Engineer: Which surface of the target, a HemN C-terminal domain-containing protein from Chloroflexota, does this antibody Fv cover?

Target: MNEKIGPELQLSETVILGLRLSEGIEAVEIQRRFGIDLLRQYRQQVAEAVSLGLLECAGSRIRLTRKGRLLGNEVFWRFLPE

Starting design: VH: QVQLQQSGAELVKPGASVKLSCKASGYSYTSLFAYWVKQRPGQGLEWIGEIFIRYGYTNFNEKFKSKATLTVDKSSSTAYMQLSSLTSEDSAVYYCTRFSKRAYWGQGTLVTVSA VL: DIQMTQSPASLSVSVGETVTITCRASENIYNNVAWYQQKQGKSPQLLVYAADNLEDGVPSRFSGSGSGTQYSLKINSLQSEDFGSYYCQHQSAETLTFGGGTKLEIK

Here is the predicted structure of the unmutated complex.
């Protein structure tokens, strides 16, 4: 299907799918694929999720904590466009 | 608002397959996930599996991994579940749900497996 | 995976009584519990989300509570329209789990 999808929605879906995987997402890979600095684009969302114990960052890699996995949707909604 | 319309009741013979559909409306884009739930008469709700609509990735309750196949037609915003090698244990109502910021439930599809 | 153990399996009560249904998770699920009501022949309907948040349009006689591994749905002053089945539900990043259900019969 050749549905028109804005870059913001495509990025959101890629982030959400990646976070469902145990290894999470690599911000360097997102920069390479989309030309977007993930940690700048989602700076507030990532900072809030980390402060709540839902995400952890190791260098440029972002992944769900155990708590984040058990709250999955609470994390994922933060990355959906308005 | 998301609305989910499921296909009609099915009466099928043991050993056959059936393909159930669930059409979403109310969005300009595909919902992230479509979920399927089984309920036998007098029993509780069982999660069958999910499909990430845009990319087609599936994740199943292990119990249903060999029984159910999930697909999606993005152009019509319709999710499908095929149930194979039907037995009387597969006689149930099957619900679809779609997940965005809220969960939405279809009306259910009754499948009756009868010799 | 998370297991949700719901009790009781069935309950027979009179209109006006107070009912409590419980659900135990196999580990701390951080209040990520929803409660559903299912009337015969109908789809499940959301009552409570995130352990204690009442869904819009749900009567205030319903309330949820709990933390950690223990969660409850309470129905104060039961009405005849409250009969049916009730389910707790947890949704992680990977799985969707329902409790075994509670059939509420009006005496």
């Amino acid at each position: 299907m050749n549905e028109k999808i804005g870059p913001e929605l495509q990025l959101s879906e890629t982030v959400i799918l990646g976070l469902r995987l145990s290894e999470g997402i690599e911000a360097v890979e997102i920069q390479r694929r989309f030309g977007i600095d993930l940690l700048r684009q989602y700076r507030q969302q990532v900072a809030e999720a980390v402060s709540l114990g839902l995400l952890e960052c190791a260098g440029s890699r972002i992944r769900l904590t155990r708590k984040g996995r058990l709250l999955g949707n609470e994390v994922f909604w933060r990355f959906l466009p308005e | 608002q998301v609305q989910l319309q499921q296909s009609g009741a099915e009466l099928v013979k043991p050993g056959a397959s059936v393909k159930l559909s669930c059409k979403a409306s109310g969005y300009s884009y595909t919902s992230l996930f479509a979920y399927w739930v089984k309920q036998r008469p007098g029993q509780g709700l069982e999660w069958i599996g999910e499909i990430f609509i845009r990319y087609g990735y599936t994740n199943f309750n292990e119990k249903f991994k060999s029984k159910a196949t999930l697909t999606v037609d993005k152009s019509s915003s319709t999710a499908y579940m095929q149930l194979s090698s039907l037995t009387s244990e597969d006689s149930a109502v099957y619900y679809c749900t779609r997940f965005s910021k809220r969960a939405y439930w279809g009306q259910g599809t009754l499948v009756t497996v009868s010799a | 995976d998370i297991q949700m153990t719901q009790s009781p399996a069935s309950l027979s009560v009179s209109v006006g009584e107070t009912v409590t249904i419980t659900c135990r998770a196999s580990e701390n699920i951080y209040n990520n519990v929803a409660w559903y009501q299912q009337k015969q022949g109908k789809s499940p309907q959301l009552l409570v989300y995130a352990a204690d948040n009442l869904e819009d349009g749900v009567p205030s006689r319903f309330s949820g509570s709990g933390s950690g591994t223990q969660y409850s749905l309470k129905i104060n002053s039961l009405q005849s329209e409250d009969f049916g089945s009730y389910y707790c539900q947890h949704q992680s990043a990977e799985t969707l789990t329902f409790g075994g259900g509670t059939k509420l019969e009006i005496k």

Analyst: A mostly helical one. The heavy chain (HC) lies over Glu13, Leu17 and Arg20, and the light chain (LC) over the stretch from Arg66 to Phe76. Antibody residues carry HC or LC, numbered sequentially along each chain; the others are the target's. Every structure and outcome here is computed, not measured.

Engineer: The first candidate has HC Glu50→Arg, HC Phe52→Pro, LC Glu27→Ile and LC Gln91→Tyr. Does it retain, exceed or fall short of the starting design's binding?

Analyst: It is predicted to fall far short, with no reliable pose. The glutamates form salt bridges, HC Glu50 with Arg20 and LC Glu27 with Arg66, while HC Phe52 covers Glu13 and Leu17 and LC Gln91 hydrogen-bonds to Asn73. Arginine facing Arg20 may be repelled, but no mutation is isolated. The start remains the parent sequence, our best so far.

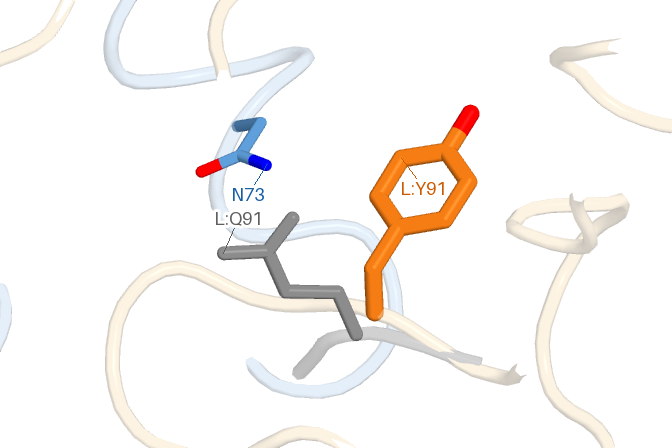
LC Gln91→Tyr near Asn73, laid onto the parent's pose, with the old side chain gray, the new orange and target residues blue. Here and below, any dashes link polar atoms that lie close in one sampled model; the text goes by what most predictions agree on, which may be fewer bonds.

Engineer: Do HC Ser100→Arg and LC Tyr30→Gly improve recognition?

Analyst: No, predicted recognition worsens sharply, and the pose is uncertain. HC Ser100 only grazes Trp77, but LC Tyr30 in CDR-L1 rests against Lys67, Leu70 and Leu71. Glycine has no side chain to cover that greasy patch.

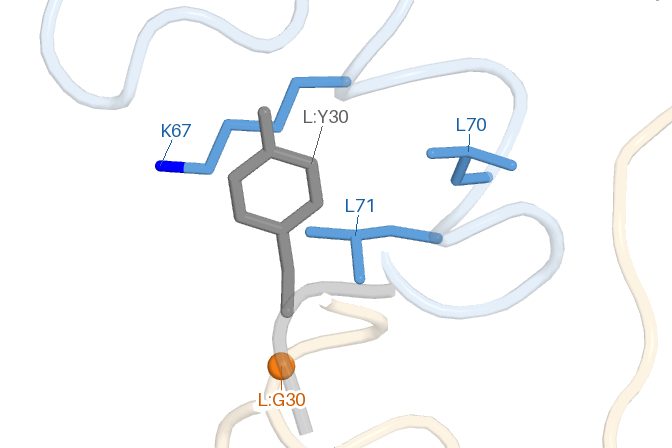
LC Tyr30→Gly with Lys67, Leu70 and Leu71.

Engineer: How would HC Lys101→Tyr and LC Asn32→Tyr change the interaction?

Analyst: They would greatly weaken it in the model, leaving no dependable pose. HC Lys101 just brushes Trp77. LC Asn32 hydrogen-bonds to the Leu70 backbone and touches Leu71, a fit that a bulky ring may not reproduce.

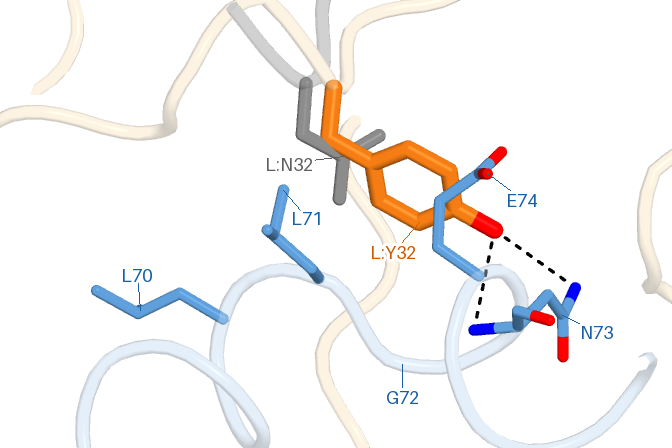
LC Asn32→Tyr beside the Leu70 to Glu74 segment.

Engineer: Where do HC Arg54→Asn and LC Asn32→Ile stand against the parent sequence?

Analyst: Far short in predicted binding, with no settled pose. HC Arg54 touches Ile5 and pairs with Glu13, and asparagine lacks its charge. Isoleucine's side chain cannot make the LC Asn32 hydrogen bond. Either loss could matter.

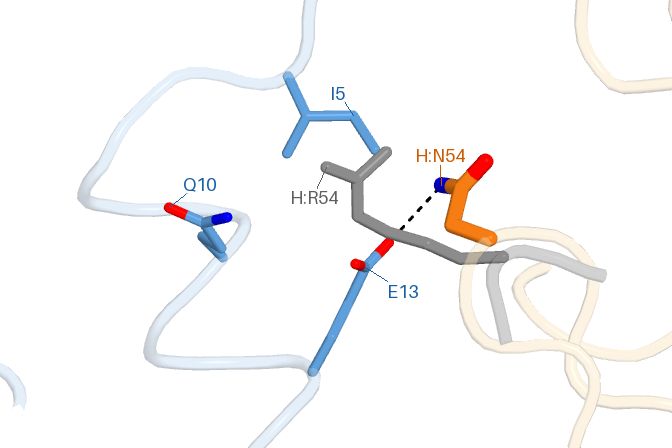
HC Arg54→Asn with Ile5, Gln10 and Glu13.

Engineer: Is recognition better with HC Leu32→Ile and HC Ser100→Lys?

Analyst: No, it is predicted to be essentially unaffected. HC Ile32 keeps Glu13 but loses Leu80, and HC Lys100 skims Trp77 as serine does. The parent sequence stays.

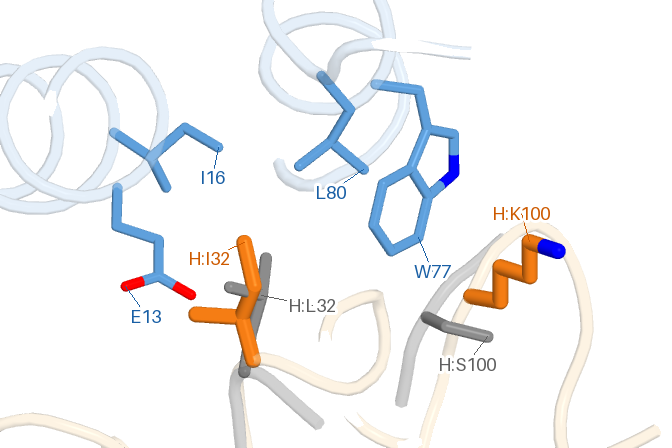
HC Leu32→Ile and HC Ser100→Lys with Glu13, Ile16, Trp77 and Leu80.

Engineer: What would HC Phe33→Trp and HC Arg54→Ser do to the interaction?

Analyst: The prediction is little change, so neither is kept. Either ring at HC 33 lies against Arg20. HC Ser54 gives up Ile5 and trades the Glu13 salt bridge for a hydrogen bond, suggesting that the charge is dispensable here.

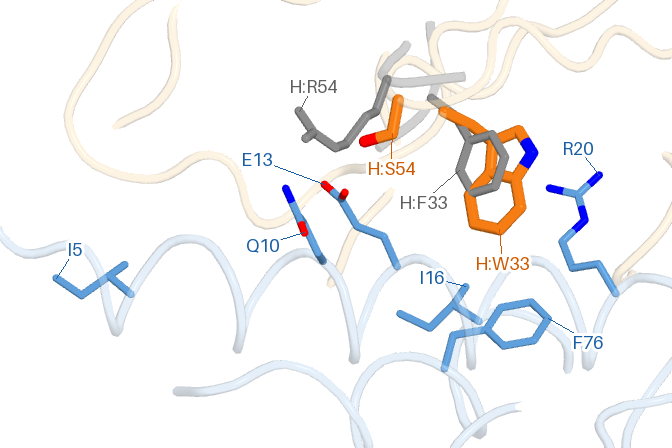
HC Arg54→Ser and HC Phe33→Trp near Ile5, Glu13 and Arg20.

Engineer: Does a candidate with HC Phe99→Tyr and LC Ala93→Val retain, exceed or fall short of the parent's binding?

Analyst: It exceeds it in the prediction and becomes the parent sequence. In CDR-L3, LC Val93 keeps alanine's backbone hydrogen bonds to Arg20 and Arg69 and its contact with Phe76, while also reaching Leu64 and Gly72, plausibly filling a hydrophobic hollow. LC Ser92 now meets Leu70. HC Tyr99 sits against Asn73, which phenylalanine only grazes, so both mutations may contribute.

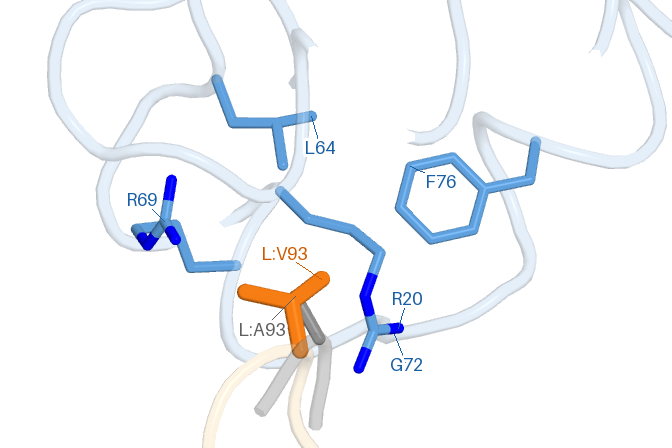
LC Ala93→Val among Arg20, Leu64, Arg69, Gly72 and Phe76.

Engineer: Do LC Asn32→Tyr and LC Glu94→Pro improve recognition?

Analyst: No, computed recognition is far worse, without a trustworthy pose. The amide that bonds to the Leu70 backbone is gone, and proline cannot replace the salt bridge from LC Glu94 to Arg69.

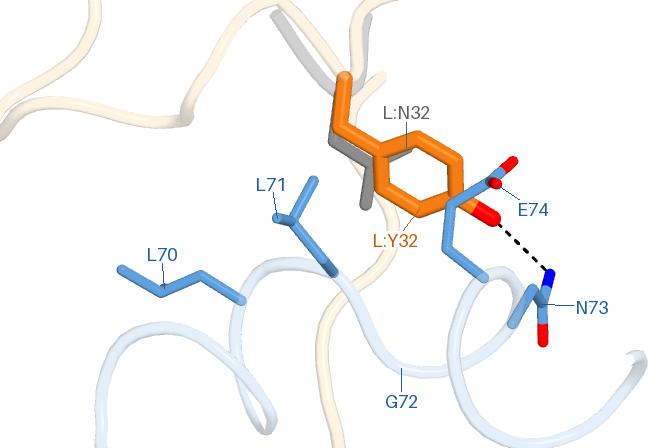
LC Asn32→Tyr next to Leu70, Leu71 and Asn73.

Engineer: How would HC Lys101→Trp and LC Tyr30→Glu affect the interaction?

Analyst: They are expected to weaken it severely, and no clear pose emerges. In this parent, HC Lys101 lies against Trp77. Glutamate at LC 30 might suit Lys67, but its charge is probably a poor cover for Leu70 and Leu71.

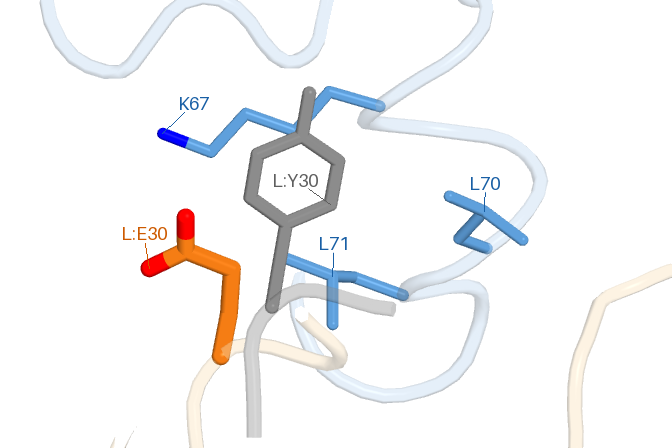
LC Tyr30→Glu facing Lys67, Leu70 and Leu71.

Engineer: How do HC Leu32→Val, HC Ser100→Tyr, LC Tyr30→Phe and LC Asn32→Lys compare with the parent sequence?

Analyst: They fall short in predicted binding. LC Phe30 keeps tyrosine's contacts, but LC Lys32 holds only Leu71, losing the Leu70 hydrogen bond. HC Val32 loses leucine's light contacts, and HC Tyr100 grazes Leu80 instead of Trp77. The missing bond is a plausible cause.

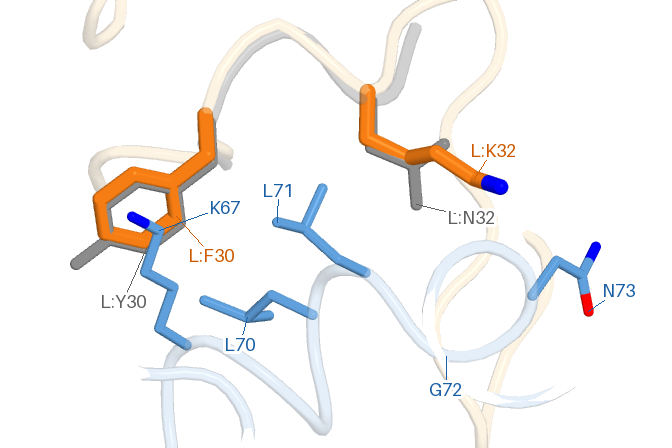
LC Tyr30→Phe and LC Asn32→Lys along Lys67, Leu70 and Leu71.

Engineer: Do HC Ser28→Ile, HC Phe52→Ile, LC His90→Val and LC Gln91→Asn give better recognition?

Analyst: No, modelled recognition worsens. LC His90 touches Leu70 and hydrogen-bonds to its backbone, and valine does neither. HC Ile52 keeps Leu17 but loses Glu13, while LC Val93 gains side-chain contact with Arg20 and loses Gly72. HC 28 stays off the target and LC 91 stays marginal. Losing hold of Leu70 may again be costly.

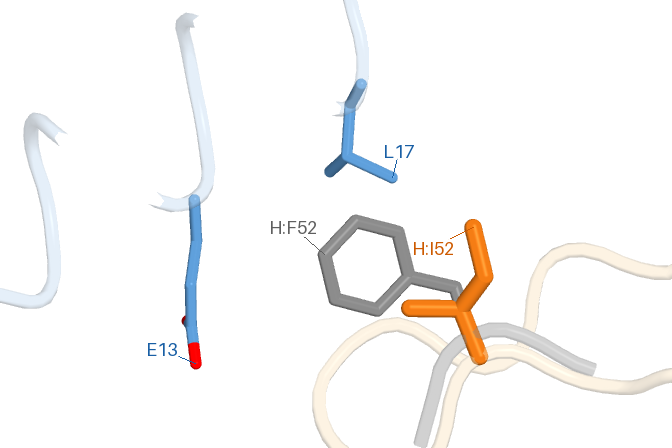
HC Phe52→Ile with Glu13 and Leu17.

Engineer: What would HC Glu50→Gln, HC Asn59→Gln, HC Lys101→Ile and LC Tyr30→Asp do?

Analyst: They would weaken the predicted interaction greatly, leaving the pose unresolved. Neutral glutamine at HC 50 cannot form the Arg20 salt bridge, and aspartate puts charge by the leucines. HC Asn59's faint contact with Arg20 and HC Lys101's with Trp77 are also at stake, so the cause is unclear.

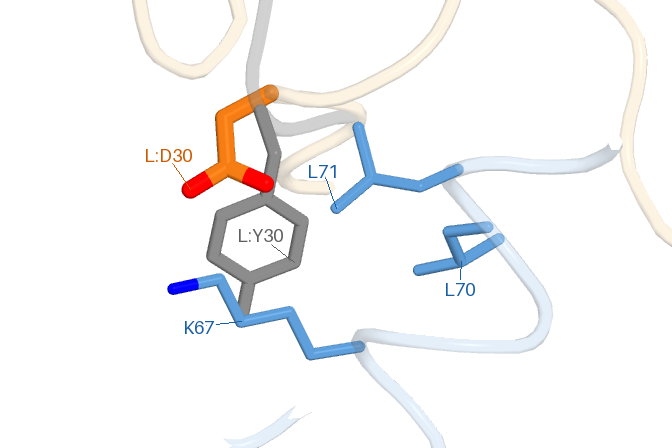
LC Tyr30→Asp near Lys67, Leu70 and Leu71, laid onto the parent's pose.

Engineer: Do HC Ser100→Phe and LC Tyr30→Ser retain, exceed or fall short of the parent's binding?

Analyst: They are computed to fall far short, with no convincing pose. HC Ser100 hardly reaches Trp77, so the likelier cause is LC Ser30, which seems too small to cover Lys67, Leu70 and Leu71.

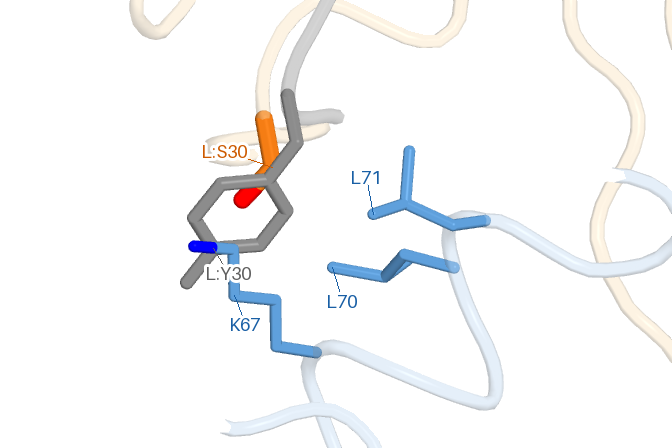
LC Tyr30→Ser beside Lys67, Leu70 and Leu71.

Engineer: Does recognition improve with HC Ser28→Thr, HC Arg54→Tyr, HC Tyr57→Phe and LC Tyr30→Ile?

Analyst: No, it is predicted to worsen, and the pose shifts. HC Tyr54 replaces the Glu13 salt bridge with hydrogen bonds to Gln10 and Glu13, and reaches Ile5 and Leu9. HC Phe57 keeps Leu17, LC Ile30 keeps its patch, and HC Thr28 stays clear. The HC gains contacts with Glu3 and Ile16, but LC Ser92 loses Leu70 and LC Val93 loses Gly72, which may outweigh them.

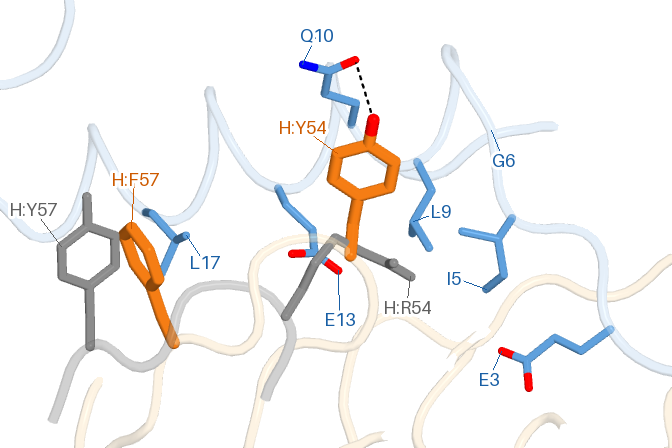
HC Arg54→Tyr and HC Tyr57→Phe with Ile5, Leu9, Gln10, Glu13 and Leu17.

Engineer: How would HC Phe33→Ile, HC Tyr55→Asp, LC Glu27→Pro and LC Tyr30→Phe change the interaction?

Analyst: The model has them weakening it drastically, with no firm pose. HC Asp55 would bring like charge toward Glu13, LC Pro27 cannot pair with Arg66, and HC 33 loses its ring against Arg20. LC Phe30 keeps its contacts in an earlier candidate, so I suspect the others more.

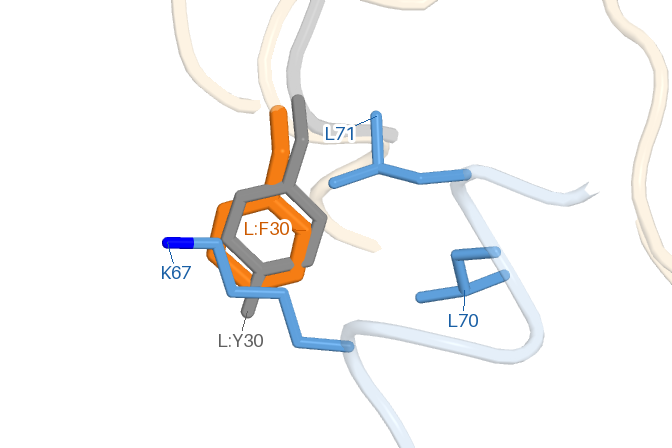
LC Tyr30→Phe with Lys67, Leu70 and Leu71.

Engineer: Where do HC Ser28→Arg, HC Arg54→Pro, HC Tyr99→Arg and LC Tyr30→His stand against the parent sequence?

Analyst: Their predicted binding falls short. HC Pro54 touches Glu13 without a salt bridge, and HC Arg99 only brushes Asn73 and Trp77, loosening tyrosine's contact. LC His30 retains the patch. A new salt bridge from HC Arg28 to Glu3 and hydrogen bonds from HC Tyr55 to Thr14 and LC Gln91 to Asn73 apparently do not compensate.

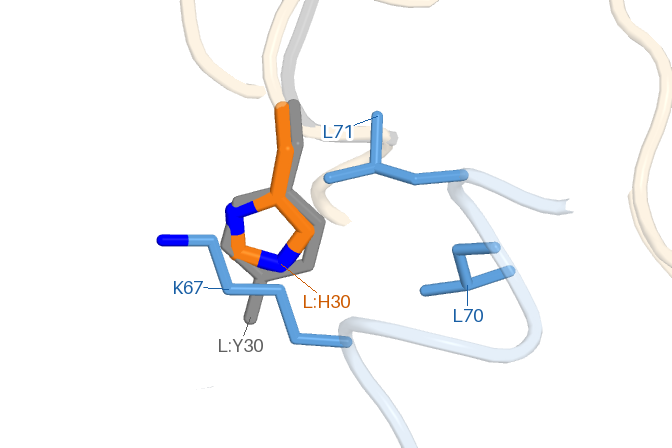
LC Tyr30→His against Lys67, Leu70 and Leu71.

Engineer: Do HC Tyr29→Arg, HC Tyr55→Met, HC Ala103→Val and LC Glu94→Asp improve recognition?

Analyst: Yes, predicted recognition improves, making this the parent sequence. In CDR-H2, HC Met55 spans Glu13 and Leu17, where the parent's tyrosine meets only Glu13; a flexible hydrophobic chain may fit this helix better. LC Asp94 preserves the Arg69 salt bridge, HC Arg29 newly grazes Glu3 and Leu9, and HC Val103 makes no steady contact. No mutation can be credited alone.

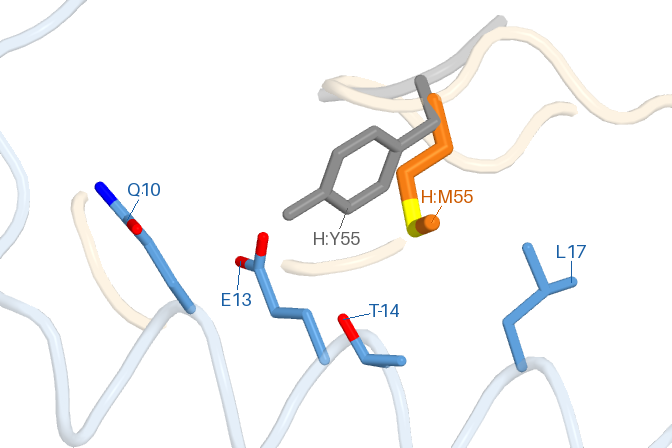
HC Tyr55→Met with Gln10, Glu13, Thr14 and Leu17.

Engineer: How would HC Phe33→Leu and HC Phe52→Met change the interaction?

Analyst: They are predicted to strengthen it, and both are kept. HC Leu33 touches Arg20 more lightly than the ring, and HC Met52 keeps Leu17 but loses Glu13. HC Arg54 gains Leu9, while HC Leu32 loses Leu80. These contacts do not readily explain the improvement.

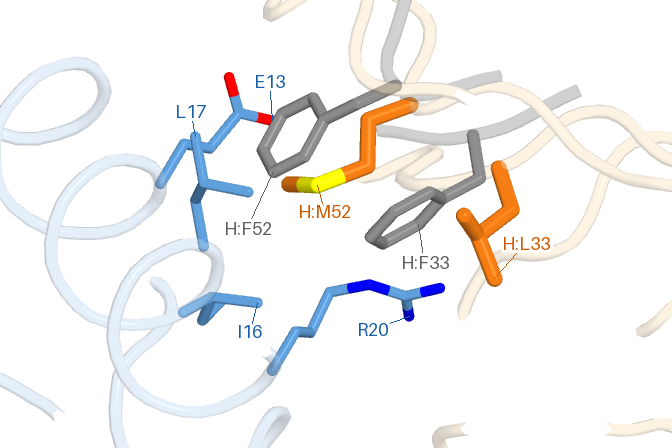
HC Phe52→Met and HC Phe33→Leu with Glu13, Ile16, Leu17 and Arg20.

Engineer: Which design is best overall?

Analyst: That last candidate, which has a confident modelled interface and far better predicted binding than the start.

Final design: VH: QVQLQQSGAELVKPGASVKLSCKASGYSRTSLLAYWVKQRPGQGLEWIGEIMIRMGYTNFNEKFKSKATLTVDKSSSTAYMQLSSLTSEDSAVYYCTRYSKRVYWGQGTLVTVSA VL: DIQMTQSPASLSVSVGETVTITCRASENIYNNVAWYQQKQGKSPQLLVYAADNLEDGVPSRFSGSGSGTQYSLKINSLQSEDFGSYYCQHQSVDTLTFGGGTKLEIK

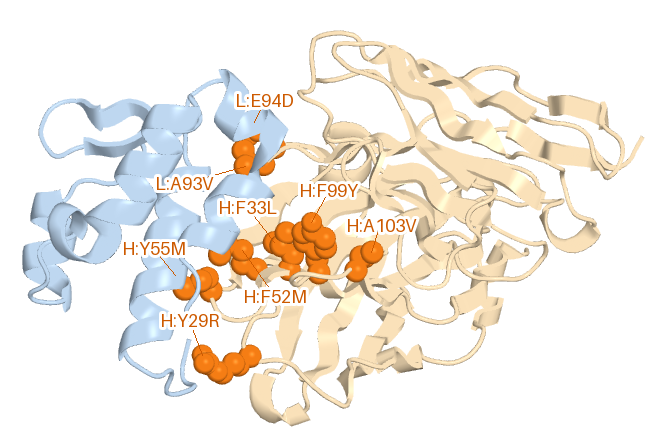
The final complex, with the target pale blue, the binder pale orange and side chains that differ from the start as orange spheres.

Engineer: What does this target want from a binder?

Analyst: The predictions favor close coverage of Leu70 and Leu71, with tyrosine at LC 30, asparagine at LC 32 bonding to the backbone, and histidine at LC 90. They favor valine at LC 93 against Leu64 and Phe76, and tyrosine at HC 99 against Asn73. Acids at HC 50, LC 27 and LC 94 pair with Arg20, Arg66 and Arg69.

On the other helix, they favor methionines at HC 52 and HC 55 and tyrosine at HC 57 around Leu17, with leucine at HC 32 against Ile16. HC Arg54 pairs with Glu13, though serine appears tolerable there.

They disfavor replacing LC Tyr30 or LC Asn32, especially with small or acidic residues at LC 30, and removing those acids from the arginines. Because every candidate combines mutations, each of these preferences is an inference.